Scientist: The target is a DUF1273 family protein from Hungatella hathewayi, possibly just one domain of it. Its site spans loops and helices rich in basic and aromatic side chains.

Target: MEKLACTVIGHKPTRFKFKYKENYSLCKRIKNAMAEQVKILHAIGVRRFYISGSLGVGIWAGELILRLKERPGYGDIEFCIVFPYEGYDANWDERSRKRMNFLKKHSAECITIRGADGREGFFRQNYYMVDQAQHMVAIYDGNHTVKSVTGQTVKYAMRKGLKIVYIHPDTAKIL

Starting 63-residue minibinder: MTLKEALELVKKSKNFKTFKDEDGNKYYIGVVKYNGIEYEVFVDKSIDEFVQDPPDPDDPFLN

Here is the predicted structure of the unmutated complex.
């Protein structure tokens, strides 16, 4: 049957209260809320998830999807990793690089935006992810009065008619 | 870089900030230049972890 897709969008860790400290209770609650939305989307026919090859929301989404795939009934979920340019993760610390390498190994596809400088690569990455999907999970507070890459991507998704679910980055609640 | 280097460099970094987790453990963040590259560097000695992550465009450094 037709394969519905979802893109997962959110801020880099520095915009969260906990920064890179993922064992913070709020971070765990956000990841749990993301996992619940993936299950809901799966129940309505979503099978393919597009995630950023970034620390933060992208890597969290990839890791939770792999864990979910191990459960009965979820084996048909897949994810695709989108990178803004070649070598994007090359200068991360070793532990972070190993996390991403594991996701790459288990992904359905890795896609690297090519032919653009670094800044343009991030815009093209986001537009590519939205263009592939009918649904979006956005870890985003909905406040468009403050400029952000996440907010811009959500605006584009709204213009394209995606069905968007919001998880608030400060509370982990569905908006 | 190594955990030891990250800890030494972050404490001397531009935009150095200290945070506390829910248990009162401190963690550190700063902007570190290392081998010609700027990184957002996060260090948590309570669990012996660190992150070095170059910034993305339009992602404010620790603001």
């Amino acid at each position: 049957m037709e394969k519905l897709a979802c893109t997962v969008i959110g801020h880099k860790p520095t915009r969260f209260k906990f920064k890179y400290k993922e064992n913070y209770s709020l971070c765990k609650r956000i990841k749990n809320a993301m996992a619940e939305q993936v299950k809901i989307l799966h129940a309505i026919g979503v099978r393919r998830f597009y995630i950023s090859g970034s620390l933060g929301v992208g890597i969290w989404a990839g890791e939770l999807i792999l864990r979910l795939k191990e459960r009965p009934g979820y084996g048909d979920i897949e994810f695709c990793i989108v990178f803004p340019y070649e070598g994007y993760d090359a200068n991360w610390d070793e532990r972070s690089r190993k996390r991403m390498n594991f996701l790459k190994k288990h992904s359905a596809e890795c896609i690297t935006i090519r032919g653009a400088d670094g800044r343009e690569g991030f815009f093209r990455q986001n537009y590519y992810m939205v263009d592939q999907a009918q649904h979006m999970v956005a870890i985003y507070d909905g406040n468009h009065t403050v400029k952000s890459v996440t907010g811009q991507t959500v605006k584009y998704a709204m213009r394209k008619g995606l069905k968007i679910v919001y998880i608030h980055p400060d509370t982990a609640k569905i908006l | 870089m190594t955990l030891k280097e990250a800890l030494e460099l972050v404490k001397k970094s531009k935009n150095f900030k200290t945070f506390k987790d829910e248990d009162g453990n401190k963690y550190y963040i700063g902007v570190v230049k290392y081998n010609g590259i700027e990184y957002e560097v996060f260090v948590d000695k309570s669990i012996d972890e660190f992150v070095q992550d170059p910034p993305d465009p339009d992602d404010p450094f620790l603001n």

Colleague: All the structures and binding outcomes here are computed, and none comes from an experiment. Each candidate carries mutations in the binder and is compared with the incumbent, the best design so far.

Scientist: How would you summarise Q52I?

Colleague: Predicted binding is greatly reduced. Gln52, on the binder's fourth strand, hydrogen-bonds to the target's Asn91 backbone and lies against Trp92 and Asp93. Isoleucine keeps only a backbone bond to Asp93, probably because it lacks the reach and the amide.

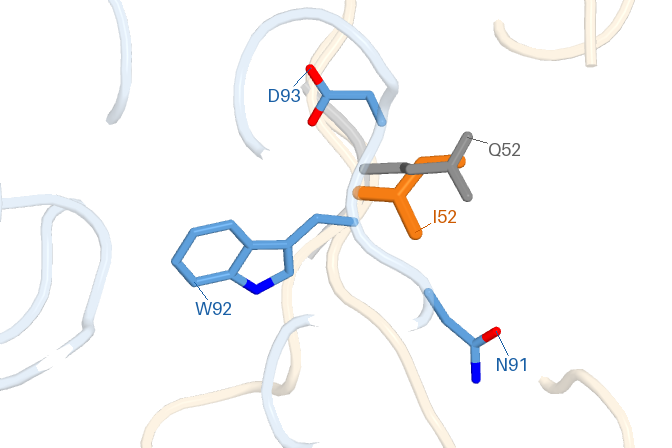
Q52I beside target Asn91, Trp92 and Asp93, with the old side chain gray, the new one orange and target residues blue. Throughout, dashed lines are the polar contacts of just the one model drawn; the discussion ignores those that don't recur across predictions.

Scientist: Do E49K and P60D together make it stick better?

Colleague: No, predicted binding is far worse. Glu49's salt bridge to target Arg95 gives way to a lysine bond with the Tyr20 backbone, while loop position 60 loses target Arg15. Either mutation could be responsible.

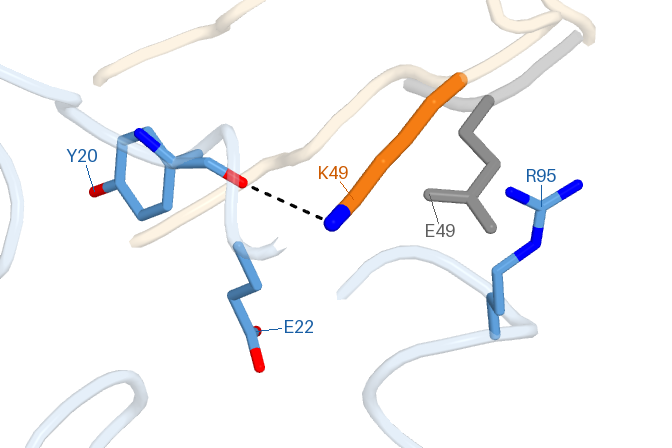
E49K with target Tyr20, Glu22 and Arg95.

Scientist: What is your verdict on S46Q with V51M?

Colleague: Very unfavourable in the prediction, with no reliable bound arrangement. In the incumbent, Ser46 grazes target Lys21 and Val51 rests against Tyr20. Larger side chains may crowd the interface, but their effects can't be separated.

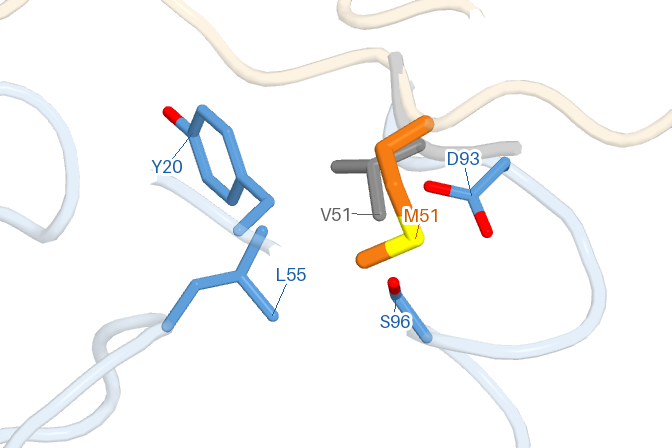
V51M with target Tyr20, Leu55, Asp93 and Ser96.

Scientist: Does D59W strengthen or weaken the complex?

Colleague: It is predicted to weaken it. Asp59, in the binder's tail, pairs with target Lys12 and hydrogen-bonds to Thr14. Tryptophan touches Val149 instead, apparently a poor trade for those polar links.

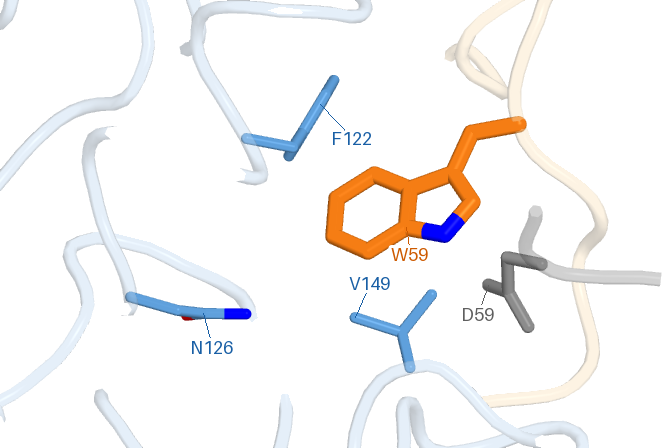
D59W with target Phe122, Asn126 and Val149, the old binder overlaid on the new pose.

Scientist: Is V51A a gain, a loss or neutral?

Colleague: A large predicted loss, leaving the binder's placement uncertain. Alanine probably offers too little surface to replace valine against the ring of target Tyr20.

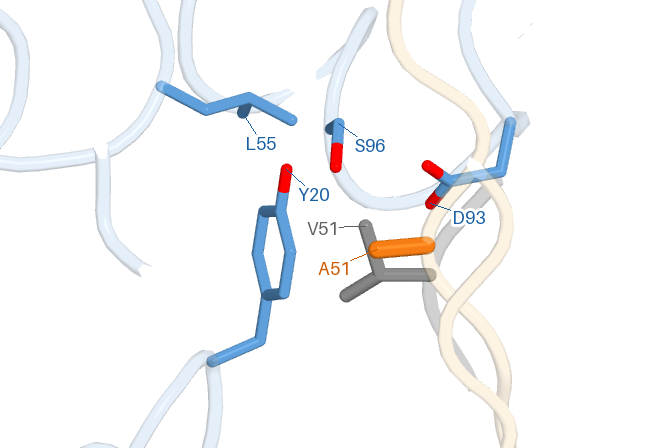
V51A with target Tyr20, Leu55, Asp93 and Ser96.

Scientist: Does D21N improve on the incumbent?

Colleague: No, computed binding declines. Asp21, on the first strand, forms a salt bridge with target Lys21 and touches Tyr24. Asparagine, similar in shape but neutral, keeps only Tyr24, suggesting that the charge matters.

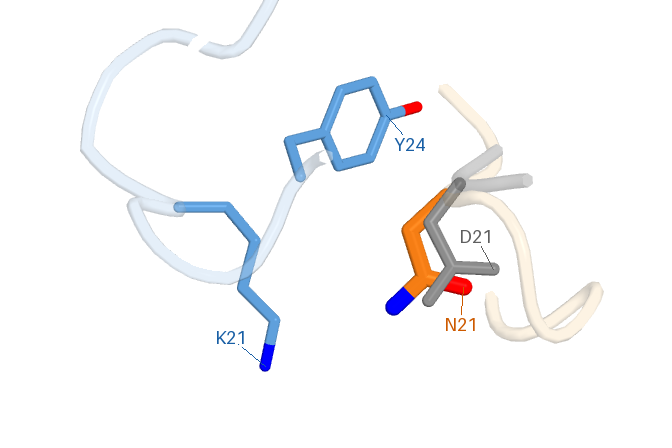
D21N with target Lys21 and Tyr24.

Scientist: Sum up E22L for me.

Colleague: Sharply reduced predicted binding, without a dependable pose. The binder's loop residue Glu22 lies against target Tyr24 and hydrogen-bonds to both the side chain and backbone of Ser25. Leucine's side chain cannot make such bonds, which may explain it.

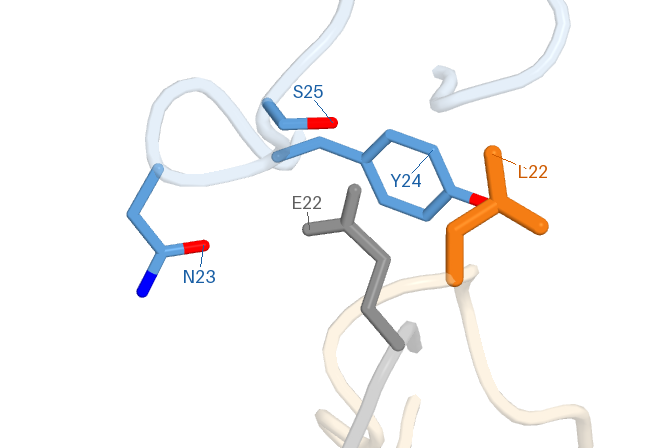
E22L overlaid on the earlier design's pose, with target Asn23, Tyr24 and Ser25.

Scientist: Does Q52H help it stick?

Colleague: No, it is predicted to bind far worse. Histidine keeps most of glutamine's contacts with target Asn91, Trp92 and Asp93, but a bond between the two backbones goes, as does binder Asp59's salt bridge to Lys12. Those changes don't fully explain so large a drop.

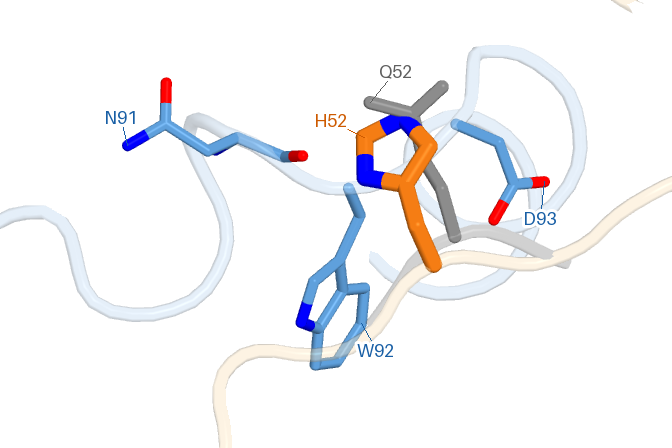
Q52H with target Asn91, Trp92 and Asp93.

Scientist: And the verdict on F42L?

Colleague: Strongly unfavourable as modelled, and no convincing complex emerges. Phe42, on the third strand, lies against target Tyr20 and Lys21. A branched leucine may fit that surface poorly.

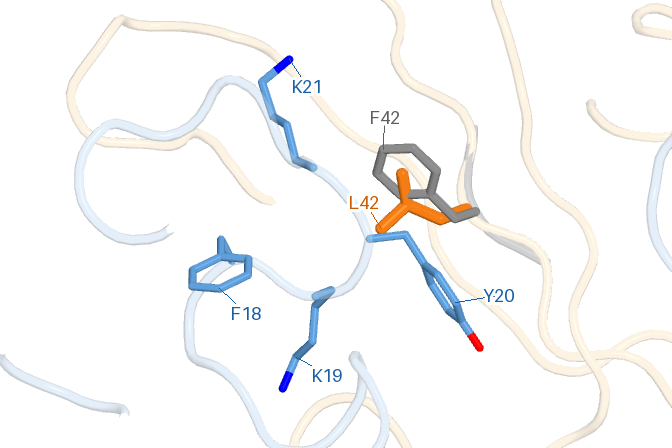
F42L overlaid on the earlier design's pose, with target Phe18, Lys19, Tyr20 and Lys21.

Scientist: Does I37T with F42Y strengthen or weaken it?

Colleague: Neither, as predicted binding is about level, so the incumbent stays. Tyrosine preserves the ring's contacts with target Tyr20 and Lys21, while threonine gives up only a faint touch on Asn91.

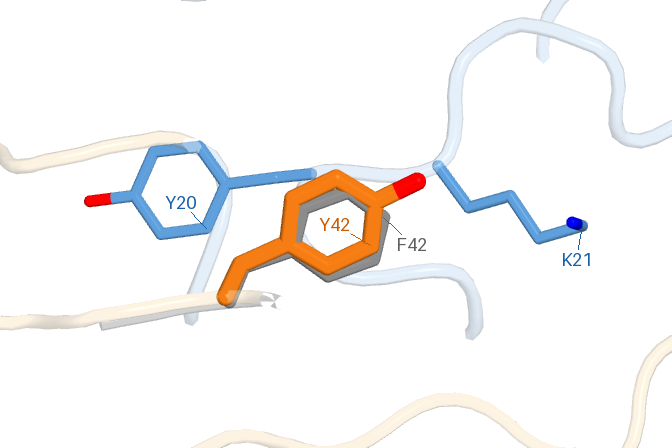
F42Y with target Tyr20 and Lys21.

Scientist: How would you label D21I with Q52G?

Colleague: A heavy predicted loss, with no trustworthy pose. The pair removes the charge facing target Lys21 and the side chain beside Asn91 and Trp92, so either may contribute.

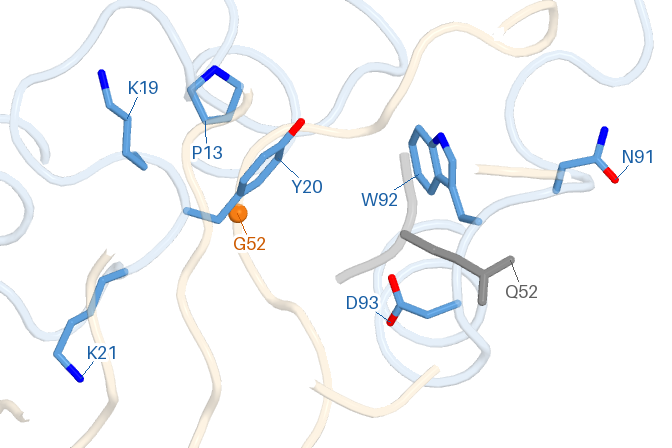
Q52G overlaid on the earlier design's pose, with target residues including Asn91, Trp92 and Asp93.

Scientist: Is S46L with D56N better than the incumbent?

Colleague: No, expected binding falls steeply. Leucine loses serine's light touch on target Lys21. In the tail, asparagine still meets target Phe122 but loses Asp56's hydrogen bond to Tyr88, and binder Asp53 loses its bond to Trp92. The tail may be disturbed, though neither mutation is isolated.

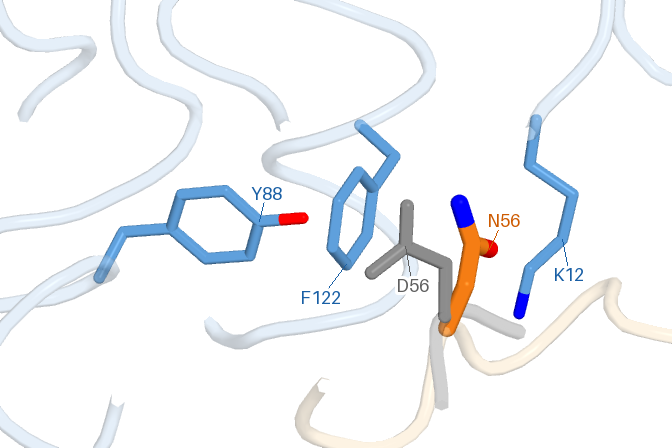
D56N with target Lys12, Tyr88 and Phe122.

Scientist: What is the binding consequence of F42I?

Colleague: It is greatly reduced in the prediction, with no settled pose. Like leucine, isoleucine seems a poor substitute for the ring against target Tyr20 and Lys21, so hydrophobicity alone appears insufficient.

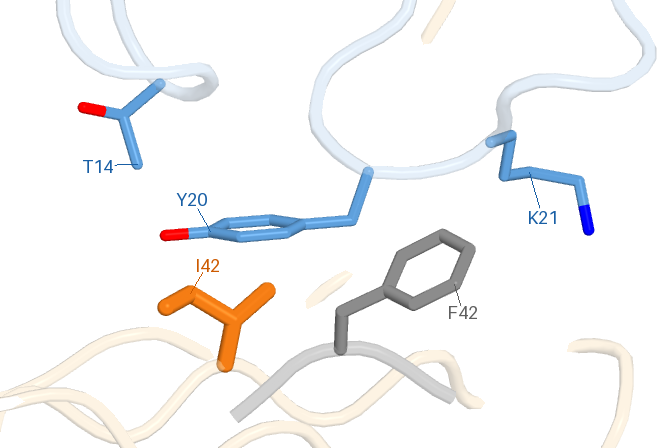
F42I with target Thr14, Tyr20 and Lys21.

Scientist: Does F42Q make it stick better?

Colleague: Yes, predicted binding improves, and this candidate becomes the incumbent. Glutamine gives up target Lys21 but stays against Tyr20 and hydrogen-bonds to its backbone, which the hydrocarbon side chains cannot do. Binder Tyr27 gains a bond to the Phe18 backbone, and binder Ser46 gains one to Lys21. This polar network probably outweighs the lost ring.

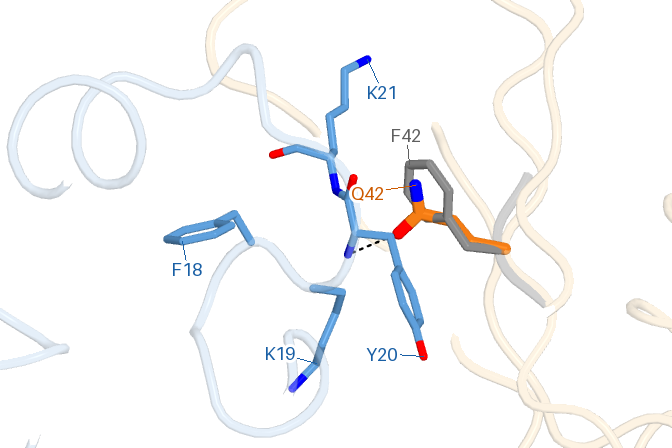
F42Q with target Phe18, Lys19, Tyr20 and Lys21.

Scientist: What verdict does Y39F with E40V get?

Colleague: Favourable, with predicted binding up, so both third-strand mutations join Gln42 in the incumbent. Phenylalanine keeps tyrosine's contact with target Asn91. Valine stays against Tyr20 but gives up Glu40's hydrogen bond to it and salt bridge to Lys12. Binder Asp59 also loses its bridge to Lys12. The contacts don't explain the gain, and neither mutation can take sole credit.

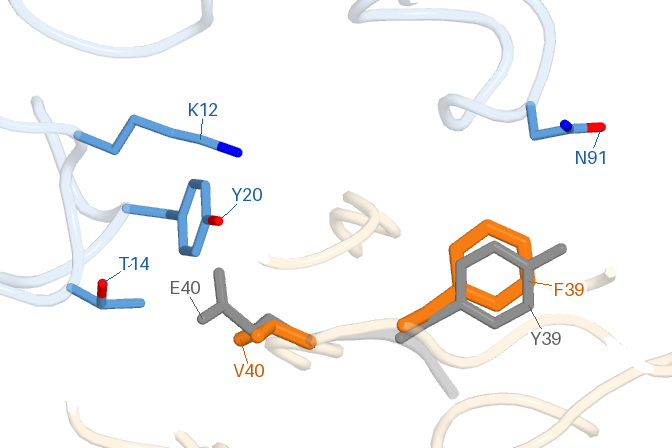
E40V and Y39F with target Lys12, Thr14, Tyr20 and Asn91.

Scientist: Does V40E with Q52R strengthen or weaken the complex?

Colleague: It weakens it greatly, by prediction. Glutamate regains its hydrogen bond to target Tyr20, but arginine loses Trp92 and a backbone bond to Asp93. Binder Asp56 also loses its links to Lys12 and Tyr88. The other replacements for Gln52 make arginine a suspect, though it isn't isolated here.

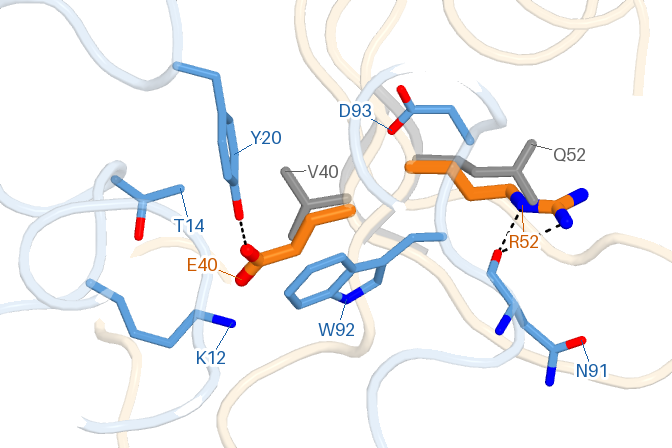
Q52R and V40E with target residues including Tyr20, Asn91, Trp92 and Asp93.

Scientist: Gain, loss or neutral for I29R?

Colleague: A predicted loss. Ile29, on the second strand, rests against target Lys19. Arginine puts a positive charge beside that lysine, probably repelling it, and binder Tyr27 loses its bond to the Phe18 backbone.

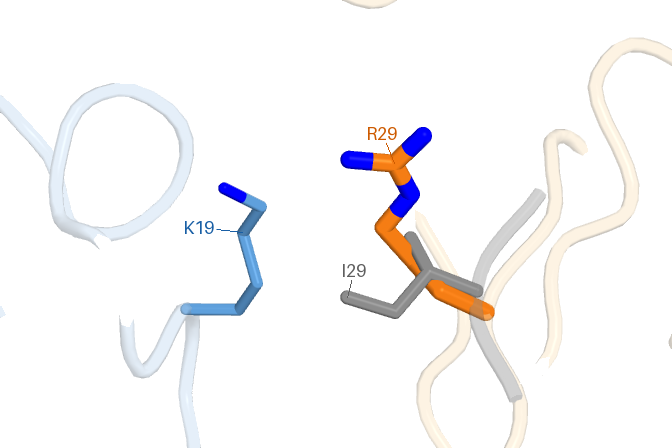
I29R with target Lys19.

Scientist: Which design comes out best overall?

Colleague: The one carrying Y39F, E40V and F42Q. It is predicted to bind better than the start, with a confidently modelled interface.

Final design: MTLKEALELVKKSKNFKTFKDEDGNKYYIGVVKYNGIEFVVQVDKSIDEFVQDPPDPDDPFLN

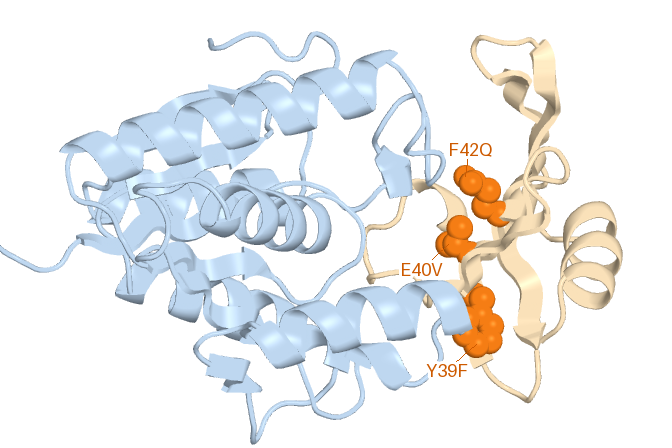
The final complex, with the target pale blue, the binder pale orange and side chains that differ from the start as orange spheres.

Scientist: So what does this target want from a binder?

Colleague: The predictions favour acidic side chains facing its basic residues: binder Asp21 at target Lys21, probably Glu49 at Arg95, and Asp53 and Asp56 around Lys12. They also favour precise hydrogen bonding, with binder Glu22 at target Ser25, Asp59 at Thr14, Gln42 at the Tyr20 backbone and Gln52 along Asn91 to Asp93. For nonpolar contact, they favour binder Val51 against target Tyr20, Ile29 against Lys19, and Phe39 with Val40 as a pair.

They argue against replacing Gln52, shrinking Val51, putting leucine or isoleucine at 42, removing the acids at 21, 22 or 59, and placing a positive charge beside target Lys19.